Antibody designs against a Streptomyces acyltransferase domain-containing protein

Target sequence: MALAGRGGMVSVGLDAEGAAGLAGRWPGRVSVAAVNGPVSTVVSGDADALDELMAFAQESGVRVRRIEVDYA

Starting antibody Fv, numbered sequentially along each chain: VH: EVQLVESGGGLVQPGGSLRLSCAASGFTLGDYAMSWVRQAPGKGLEWVANINKDGSRTYYLDSLKGRFTISRDNAKNSLYLQMNSLRAEDTAVYYCARFLISKKTGFPPWGQGTLVTVSS VL: DIQMTQSPSSLSASVGDRVTITCRASQGIGKALAWYQQKPGKAPKLLLYAASLLWSGVPSRFSGSGSGTDFTLTISSLQPEDFATYYCQQDDIKSSTFGQGTKVEIK

Predicted starting complex, target first:
């Protein structure tokens, strides 16, 4: 069951353009949330879409890290 | 320098077997999913198989399942394609390719290819 | 396997023409689509990835658009070096099927 607050954030080792291209694989479920630097971008979306994104990105040498988000 | 070099192609009779190799240099193959793609003479590009970075999952064009096996040996920085029960329609140039997600590397995503000819 | 269908299969054009090639996926693929250029006797060259992003060294006259099932490659002003065959590809580890190709010939 997907509940409110089951979203998440993932830091990706891509620029904003590359991160938007990656997020576009999950239309309506993942989008760019923040640009932290020229090779550091945050995407946000459904937890399960972000799990798929992380698995995909790791297979192509892209650094990814789940960001802990406190909804409490 | 970063390279992918395919080898193991040649002339083989129908029903025969052949094992292709792809040697990576200048980067760690084990960090990437990898692909085999082929092109028959005068024909288009055809995806053959993919393998994830640790080799635990493989994916094939449906028509090739059971005859072709993709594998890797990350300790040897190498990718392989085992081809069995070869047919004339398997005649093609075979390319290995790194699975692409980022343009930050400067090397081409494909090797130069190795020719497989299946003929009596 | 996801089927990728390109249109047209071939076209004739003159230098300076605007050329448009389409690609349709049999299922939604988001923006997981690449475009390649291939000249006779050569390995394919990547032009675009993620539907619209230019690869390193690719001239800006190449552009791509689309998401889901319908995608377009556009060459805004055709140059002599652009006569080649173009392929779309679903760019996914589970399935990386190609379109059948579009040959762009000199008129």
């Amino acid at each position: 069951m997907a509940l409110a607050g089951r979203g998440g954030m993932v830091s990706v080792g891509l620029d904003a353009e590359g991160a938007a291209g990656l997020a576009g694989r999950w239309p309506g479920r993942v989008s760019v949330a923040a640009v932290n630097g020229p090779v550091s971008t945050v995407v946000s979306g459904d937890a399960d879409a972000l799990d798929e994104l992380m698995a995909f990105a790791q297979e192509s040498g892209v650094r990814v890290r789940r960001i802990e988000v406190d909804y409490a | 320098e970063v390279q992918l070099v395919e080898s193991g192609g040649g002339l083989v009779q129908p029903g025969g077997s052949l094992r292709l190799s792809c040697a990576a240099s200048g980067f760690t193959l084990g960090d990437y999913a990898m692909s085999w793609v082929r092109q028959a003479p005068g024909k288009g590009l055809e995806w053959v198989a993919n393998i994830n970075k640790d080799g635990s999952r493989t994916y094939y064009l449906d028509s090739l399942k059971g005859r072709f096996t993709i594998s890797r040996d990350n300790a040897k920085n190498s990718l392989y394609l085992q081809m069995n029960s070869l047919r004339a329609e398997d005649t093609a140039v075979y390319y290995c390719a790194r699975f692409l997600i980022s343009k930050k590397t400067g090397f081409p995503p494909w090797g130069q290819g190795t020719l497989v000819t299946v003929s009596s | 396997d996801i089927q990728m269908t390109q249109s047209p299969s071939s076209l004739s054009a003159s230098v300076g023409d605007r050329v448009t090639i389409t690609c349709r996926a049999s299922q939604g693929i988001g923006k997981a689509l690449a475009w390649y250029q291939q000249k006779p006797g050569k390995a394919p060259k990547l032009l675009l990835y993620a539907a619209s992003l230019l690869w390193s060294g690719v001239p800006s006259r190449f552009s791509g658009s689309g998401s889901g099932t319908d995608f377009t490659l556009t060459i805004s002003s055709l140059q002599p070096e652009d006569f080649a065959t173009y392929y779309c590809q679903q760019d996914d580890i589970k399935s990386s099927t190609f379109g059948q190709g579009t040959k762009v010939e000199i008129k």

All structures and binding effects described here were computational predictions, not measurements.

1. Introducing heavy-chain phenylalanine 99 to tyrosine and light-chain isoleucine 93 to alanine lowered predicted binding relative to the start. Phe99, in CDR-H3, had rested against target Phe56, and Ile93, in CDR-L3, against target Glu59. The variant could not be placed reliably; either the added hydroxyl or the shortened side chain might have been responsible.

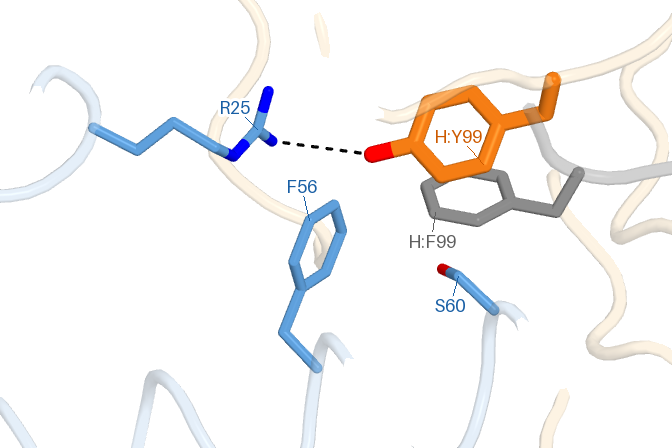
Heavy-chain phenylalanine 99 to tyrosine beside target Arg25, Phe56 and Ser60, with the old side chain gray, the new one orange and target residues blue. Each close-up shows one of several predicted models, with close polar atoms joined by dashes; the description keeps to bonds found in a majority of the models.

2. With heavy-chain phenylalanine 99 to methionine and lysine 103 to histidine, the binder was predicted to bind less readily. Methionine removed the ring that met target Phe56, while Lys103 had only grazed target Glu17. No dependable complex emerged, and the two effects could not be separated.

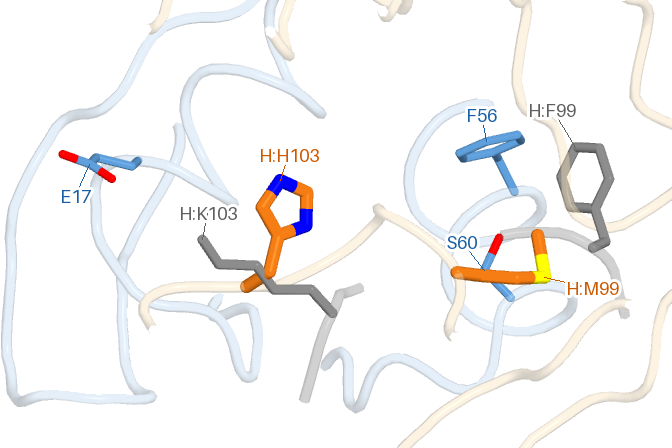
Heavy-chain phenylalanine 99 to methionine and lysine 103 to histidine near target Glu17, Phe56 and Ser60.

3. Following heavy-chain phenylalanine 99 to serine alone, the modelled complex was less stable. Its geometry was uncertain, but a small polar side chain probably could not replace the aromatic contact with target Phe56.

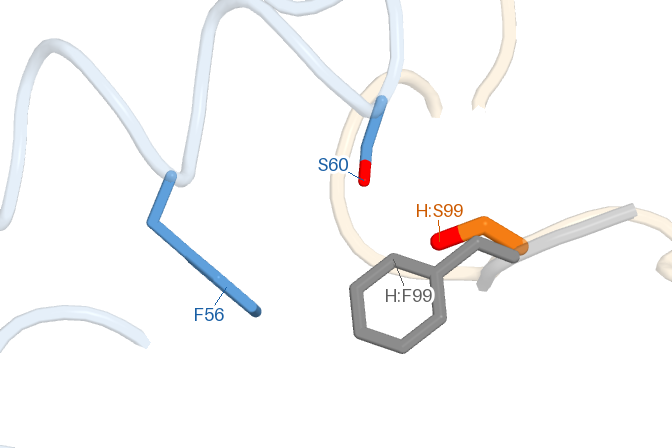
Heavy-chain phenylalanine 99 to serine, overlaid on the earlier pose, with target Phe56 and Ser60.

4. Against the best design so far, still the start, light-chain lysine 31 to arginine with aspartate 92 to valine likely lost on predicted binding. Lys31, in CDR-L1, had lain against target Gly24 and shared a backbone hydrogen bond with it; Asp92 had only brushed target Phe56. Without a trustworthy placement, the cause remained unclear.

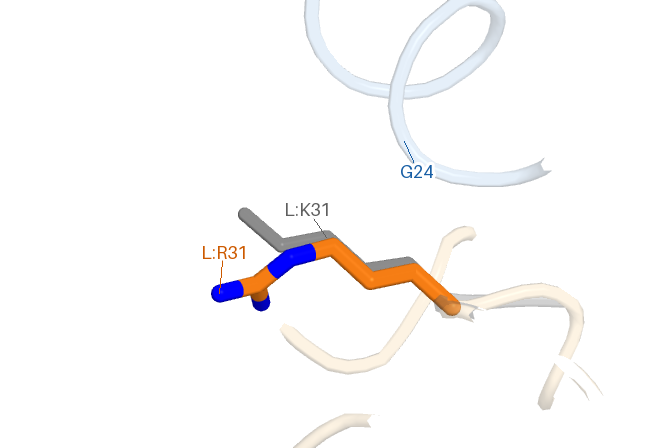
Light-chain lysine 31 to arginine, overlaid on the earlier pose, with target Gly24.

5. The heavy-chain aspartate 31 to serine variant was the stronger predicted binder, and became the best design so far. Both residues made the same backbone-to-backbone hydrogen bond from CDR-H1 to target Gly61, so the contacts did not explain the gain.

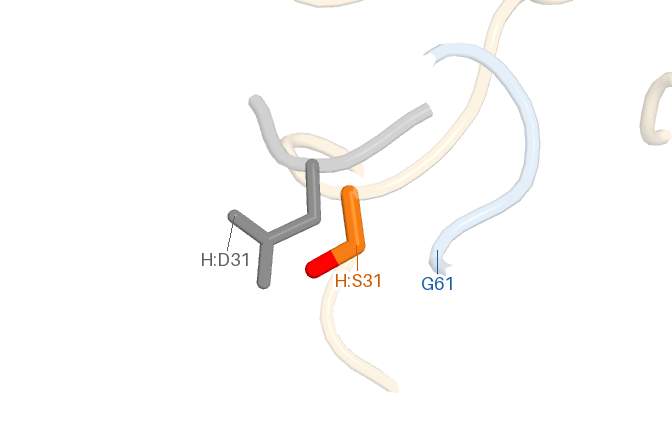
Heavy-chain aspartate 31 to serine beside target Gly61.

6. Introducing heavy-chain serine 102 to leucine and light-chain lysine 31 to threonine raised predicted binding, and both were carried forward. Ser102 had hardly reached target Leu14. Leu102 settled against target Leu22, Phe56, Ala57, Ser60 and Val62, a largely hydrophobic patch suited to leucine and previously occupied by heavy-chain Ile101.

CDR-H3 appeared to shift: heavy-chain Leu100 took over from Phe99 against target Phe56 and hydrogen-bonded through its backbone to target Ser60, while heavy-chain Lys103 met target Leu14. Light-chain Thr31 kept the target Gly24 contacts and added a hydrogen bond to the backbone of target Gly21. Either replacement, or both, could have supplied the gain.

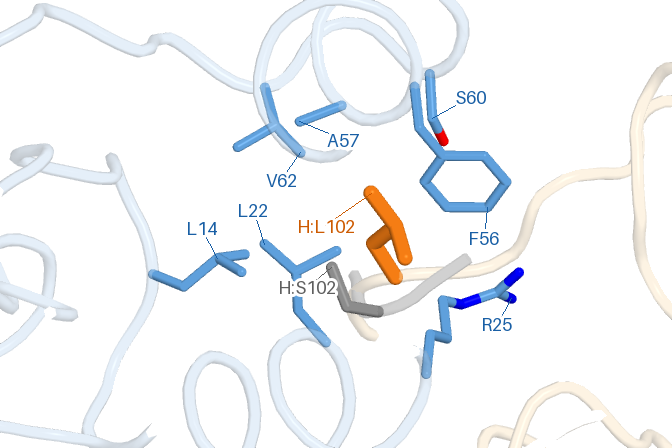
Heavy-chain serine 102 to leucine among target Leu14, Leu22, Phe56, Ala57, Ser60 and Val62.

7. With heavy-chain lysine 103 to proline, the binder was predicted to bind less readily. Lysine had touched target Leu14 and Val62; proline kept only Leu14. Heavy-chain Tyr32 gained target Gly61, but heavy-chain Lys53 no longer leaned on target Gln58, nor Leu102 on target Ala57. Proline's shorter reach and rigid backbone may have unsettled the loop.

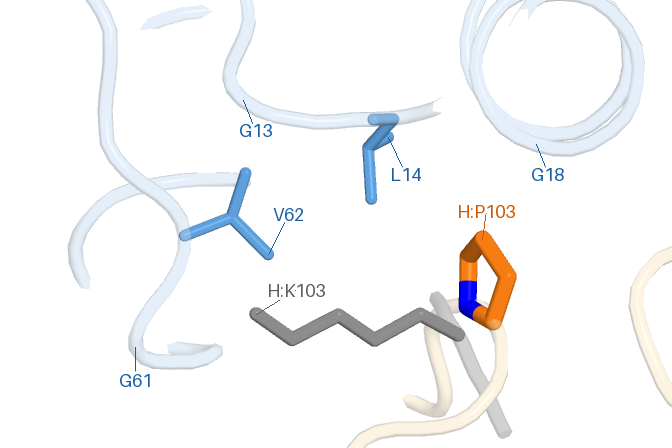
Heavy-chain lysine 103 to proline near target Leu14, Gly61 and Val62.

8. Following heavy-chain asparagine 52 to leucine, the modelled complex was more stable, and this became the best design so far. Asparagine, in CDR-H2, had only skimmed target Glu59, whereas leucine sat against it, plausibly covering the glutamate's nonpolar stem. Light-chain Ile93 moved from target Glu59 to Phe56, a more hydrophobic partner, and heavy-chain Tyr32 gained contact with target Gly61.

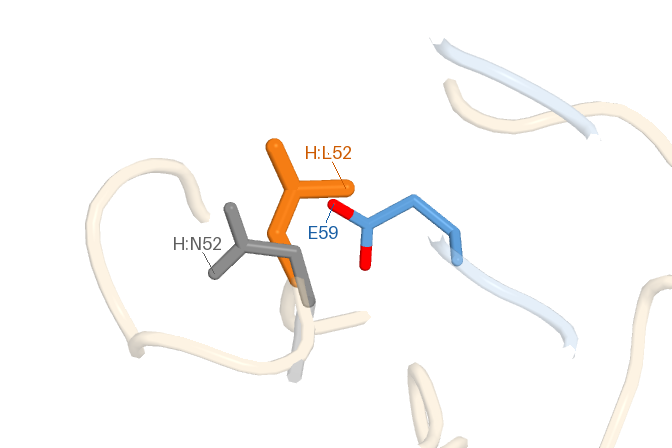
Heavy-chain asparagine 52 to leucine beside target Glu59.

9. Against the best design so far, light-chain threonine 31 to histidine likely lost on predicted binding. Histidine preserved the target Gly24 contacts but dropped the hydrogen bond to the backbone of target Gly21. Threonine's short hydroxyl-bearing side chain seemed better placed to reach this helix, where glycines leave the backbone exposed.

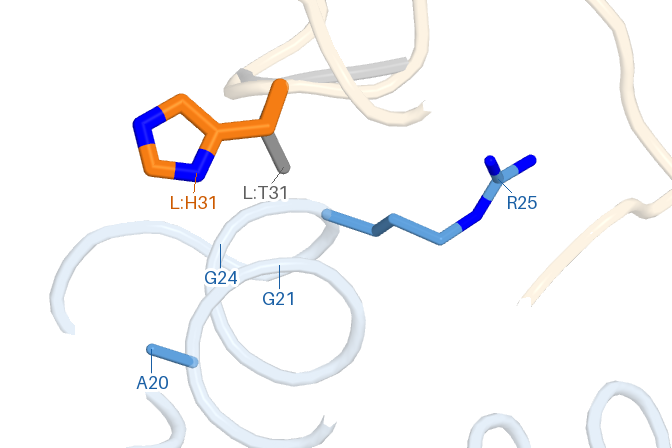
Light-chain threonine 31 to histidine beside target Ala20, Gly21, Gly24 and Arg25.

10. The variant combining heavy-chain alanine 33 to proline and leucine 102 to arginine was by far the weaker predicted binder. It had no reliable placement. Proline lacks the amide hydrogen that Ala33 may have used in its backbone bond to target Glu59, and arginine brought charge to the hydrophobic patch. Either could have been damaging.

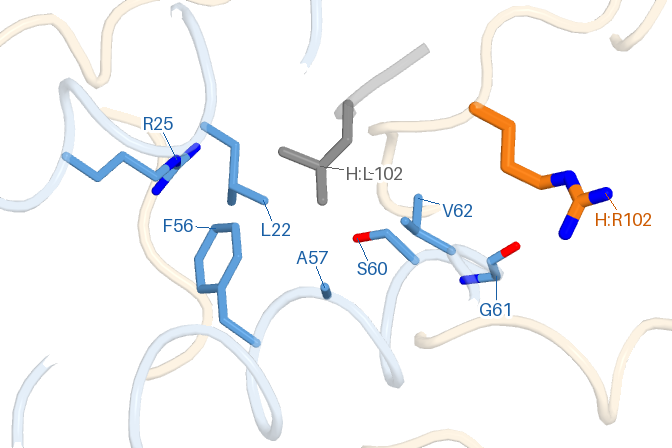
Heavy-chain leucine 102 to arginine, overlaid on the earlier pose, with target Leu22, Phe56, Ala57 and Val62.

11. Introducing heavy-chain lysine 53 to leucine and leucine 100 to phenylalanine sharply lowered predicted binding. Lys53 had lain along target Gln58 and Glu59, hydrogen-bonding to the Gln58 backbone through a side-chain amine that leucine lacks. Phenylalanine might also have crowded target Phe56, where Leu100 had fitted. The modelled arrangement was too uncertain to tell.

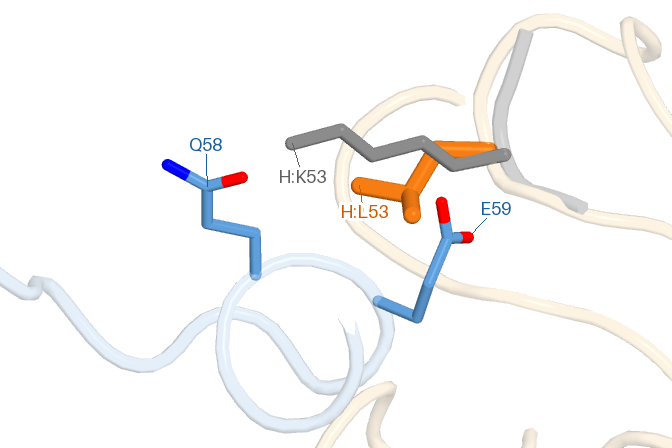
Heavy-chain lysine 53 to leucine, overlaid on the earlier pose, with target Gln58 and Glu59.

12. With heavy-chain leucine 100 to phenylalanine and light-chain threonine 31 to aspartate, the binder was predicted to bind much less readily. Again no credible complex formed. The recurrence cast suspicion on Phe100 beside target Phe56, but charged aspartate also could not donate threonine's hydrogen bond to target Gly21.

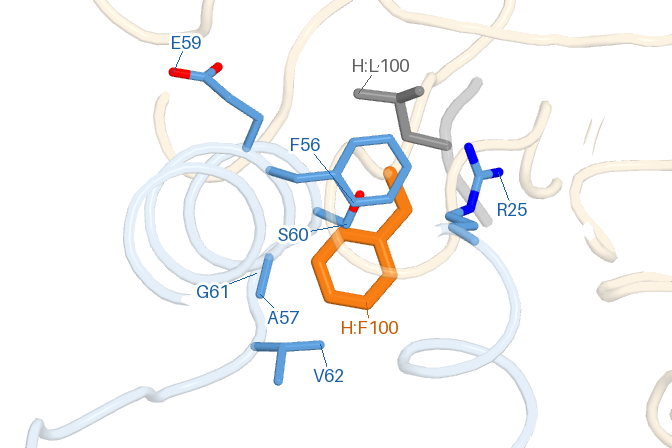
Heavy-chain leucine 100 to phenylalanine, overlaid on the earlier pose, with target Arg25, Phe56, Glu59 and Ser60.

13. Following heavy-chain isoleucine 101 to valine, the modelled complex was about equally stable, and the replacement was not kept. Having ceded the hydrophobic patch, Ile101 had no consistent target contact, and valine only grazed target Ser60. Losing one carbon there apparently mattered little.

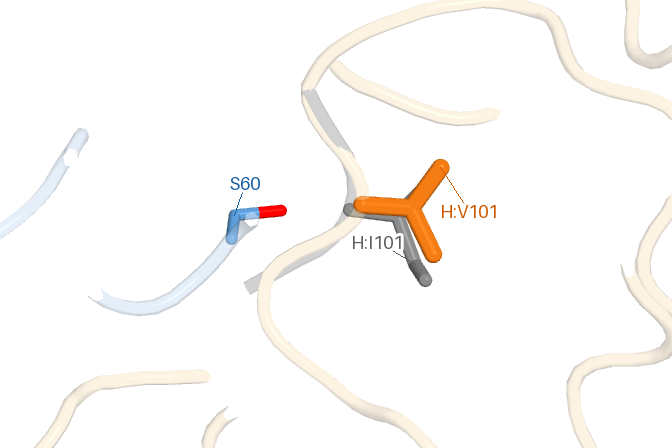
Heavy-chain isoleucine 101 to valine near target Ser60.

14. Against the best design so far, heavy-chain leucine 102 to methionine likely tied on predicted binding, so leucine stayed. Methionine retained target Leu22, Phe56, Ser60 and Val62, trading Ala57 for Arg25. The patch seemed to accept either similarly sized nonpolar side chain.

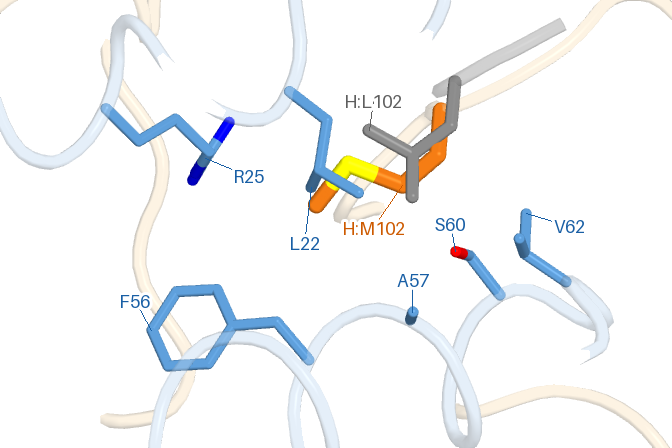
Heavy-chain leucine 102 to methionine among target Leu22, Arg25, Phe56, Ala57, Ser60 and Val62.

15. The heavy-chain lysine 53 to isoleucine variant was much the weaker predicted binder. It could not be positioned with confidence. Like leucine in design 11, isoleucine offered neither a side-chain hydrogen bond to target Gln58 nor a positive charge near target Glu59, suggesting that nonpolar contact alone was insufficient here.

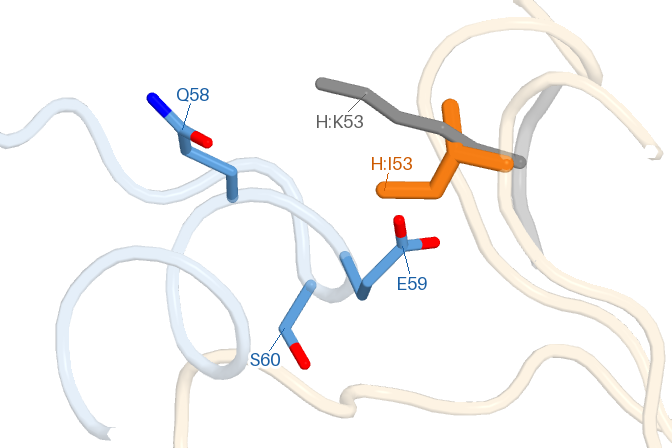
Heavy-chain lysine 53 to isoleucine, overlaid on the earlier pose, with target Gln58, Glu59 and Ser60.

Design 8 was the best overall, with a confidently modelled interface and far better predicted binding than the start. It carried the new heavy-chain Ser31, Leu52 and Leu102 and light-chain Thr31.

Final sequence: VH: EVQLVESGGGLVQPGGSLRLSCAASGFTLGSYAMSWVRQAPGKGLEWVANILKDGSRTYYLDSLKGRFTISRDNAKNSLYLQMNSLRAEDTAVYYCARFLILKKTGFPPWGQGTLVTVSS VL: DIQMTQSPSSLSASVGDRVTITCRASQGIGTALAWYQQKPGKAPKLLLYAASLLWSGVPSRFSGSGSGTDFTLTISSLQPEDFATYYCQQDDIKSSTFGQGTKVEIK

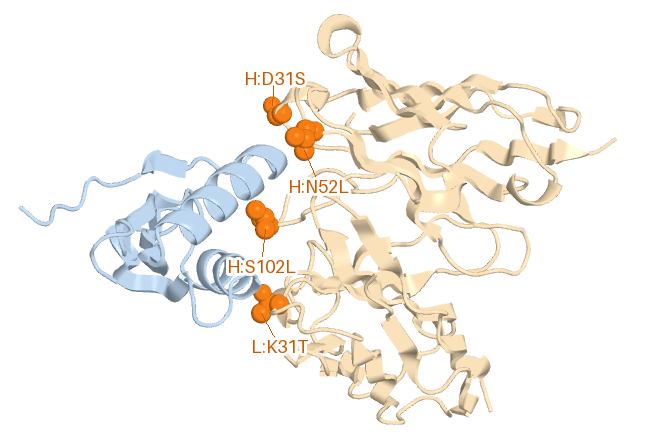
The final complex, with the target pale blue, the binder pale orange and side chains differing from the start as orange spheres.

The predictions favored a binder spanning two target helices and the adjoining loops. The patch around target Leu22, Phe56 and Val62 suited leucine or methionine at heavy-chain 102, with heavy-chain Leu100 and light-chain Ile93 also against Phe56. Around target Gln58 and Glu59, they favored heavy-chain Leu52 for nonpolar contact, Lys53 for hydrogen bonding and Ala33 for its backbone bond. Heavy-chain Lys103 reached target Leu14 and Val62, and serine outdid aspartate at heavy-chain 31. On the other helix, light-chain Thr31 hydrogen-bonded to target Gly21 and Gly24, while light-chain Asp91, never varied, formed a salt bridge with target Arg25.

The predictions argued against isoleucine at heavy-chain 53, proline at heavy-chain 103, histidine at light-chain 31 and, in the starting design, serine at heavy-chain 99. Heavy-chain Pro33, Leu53, Phe100 and Arg102 and light-chain Asp31 also warranted caution, although each was tested only in a pair.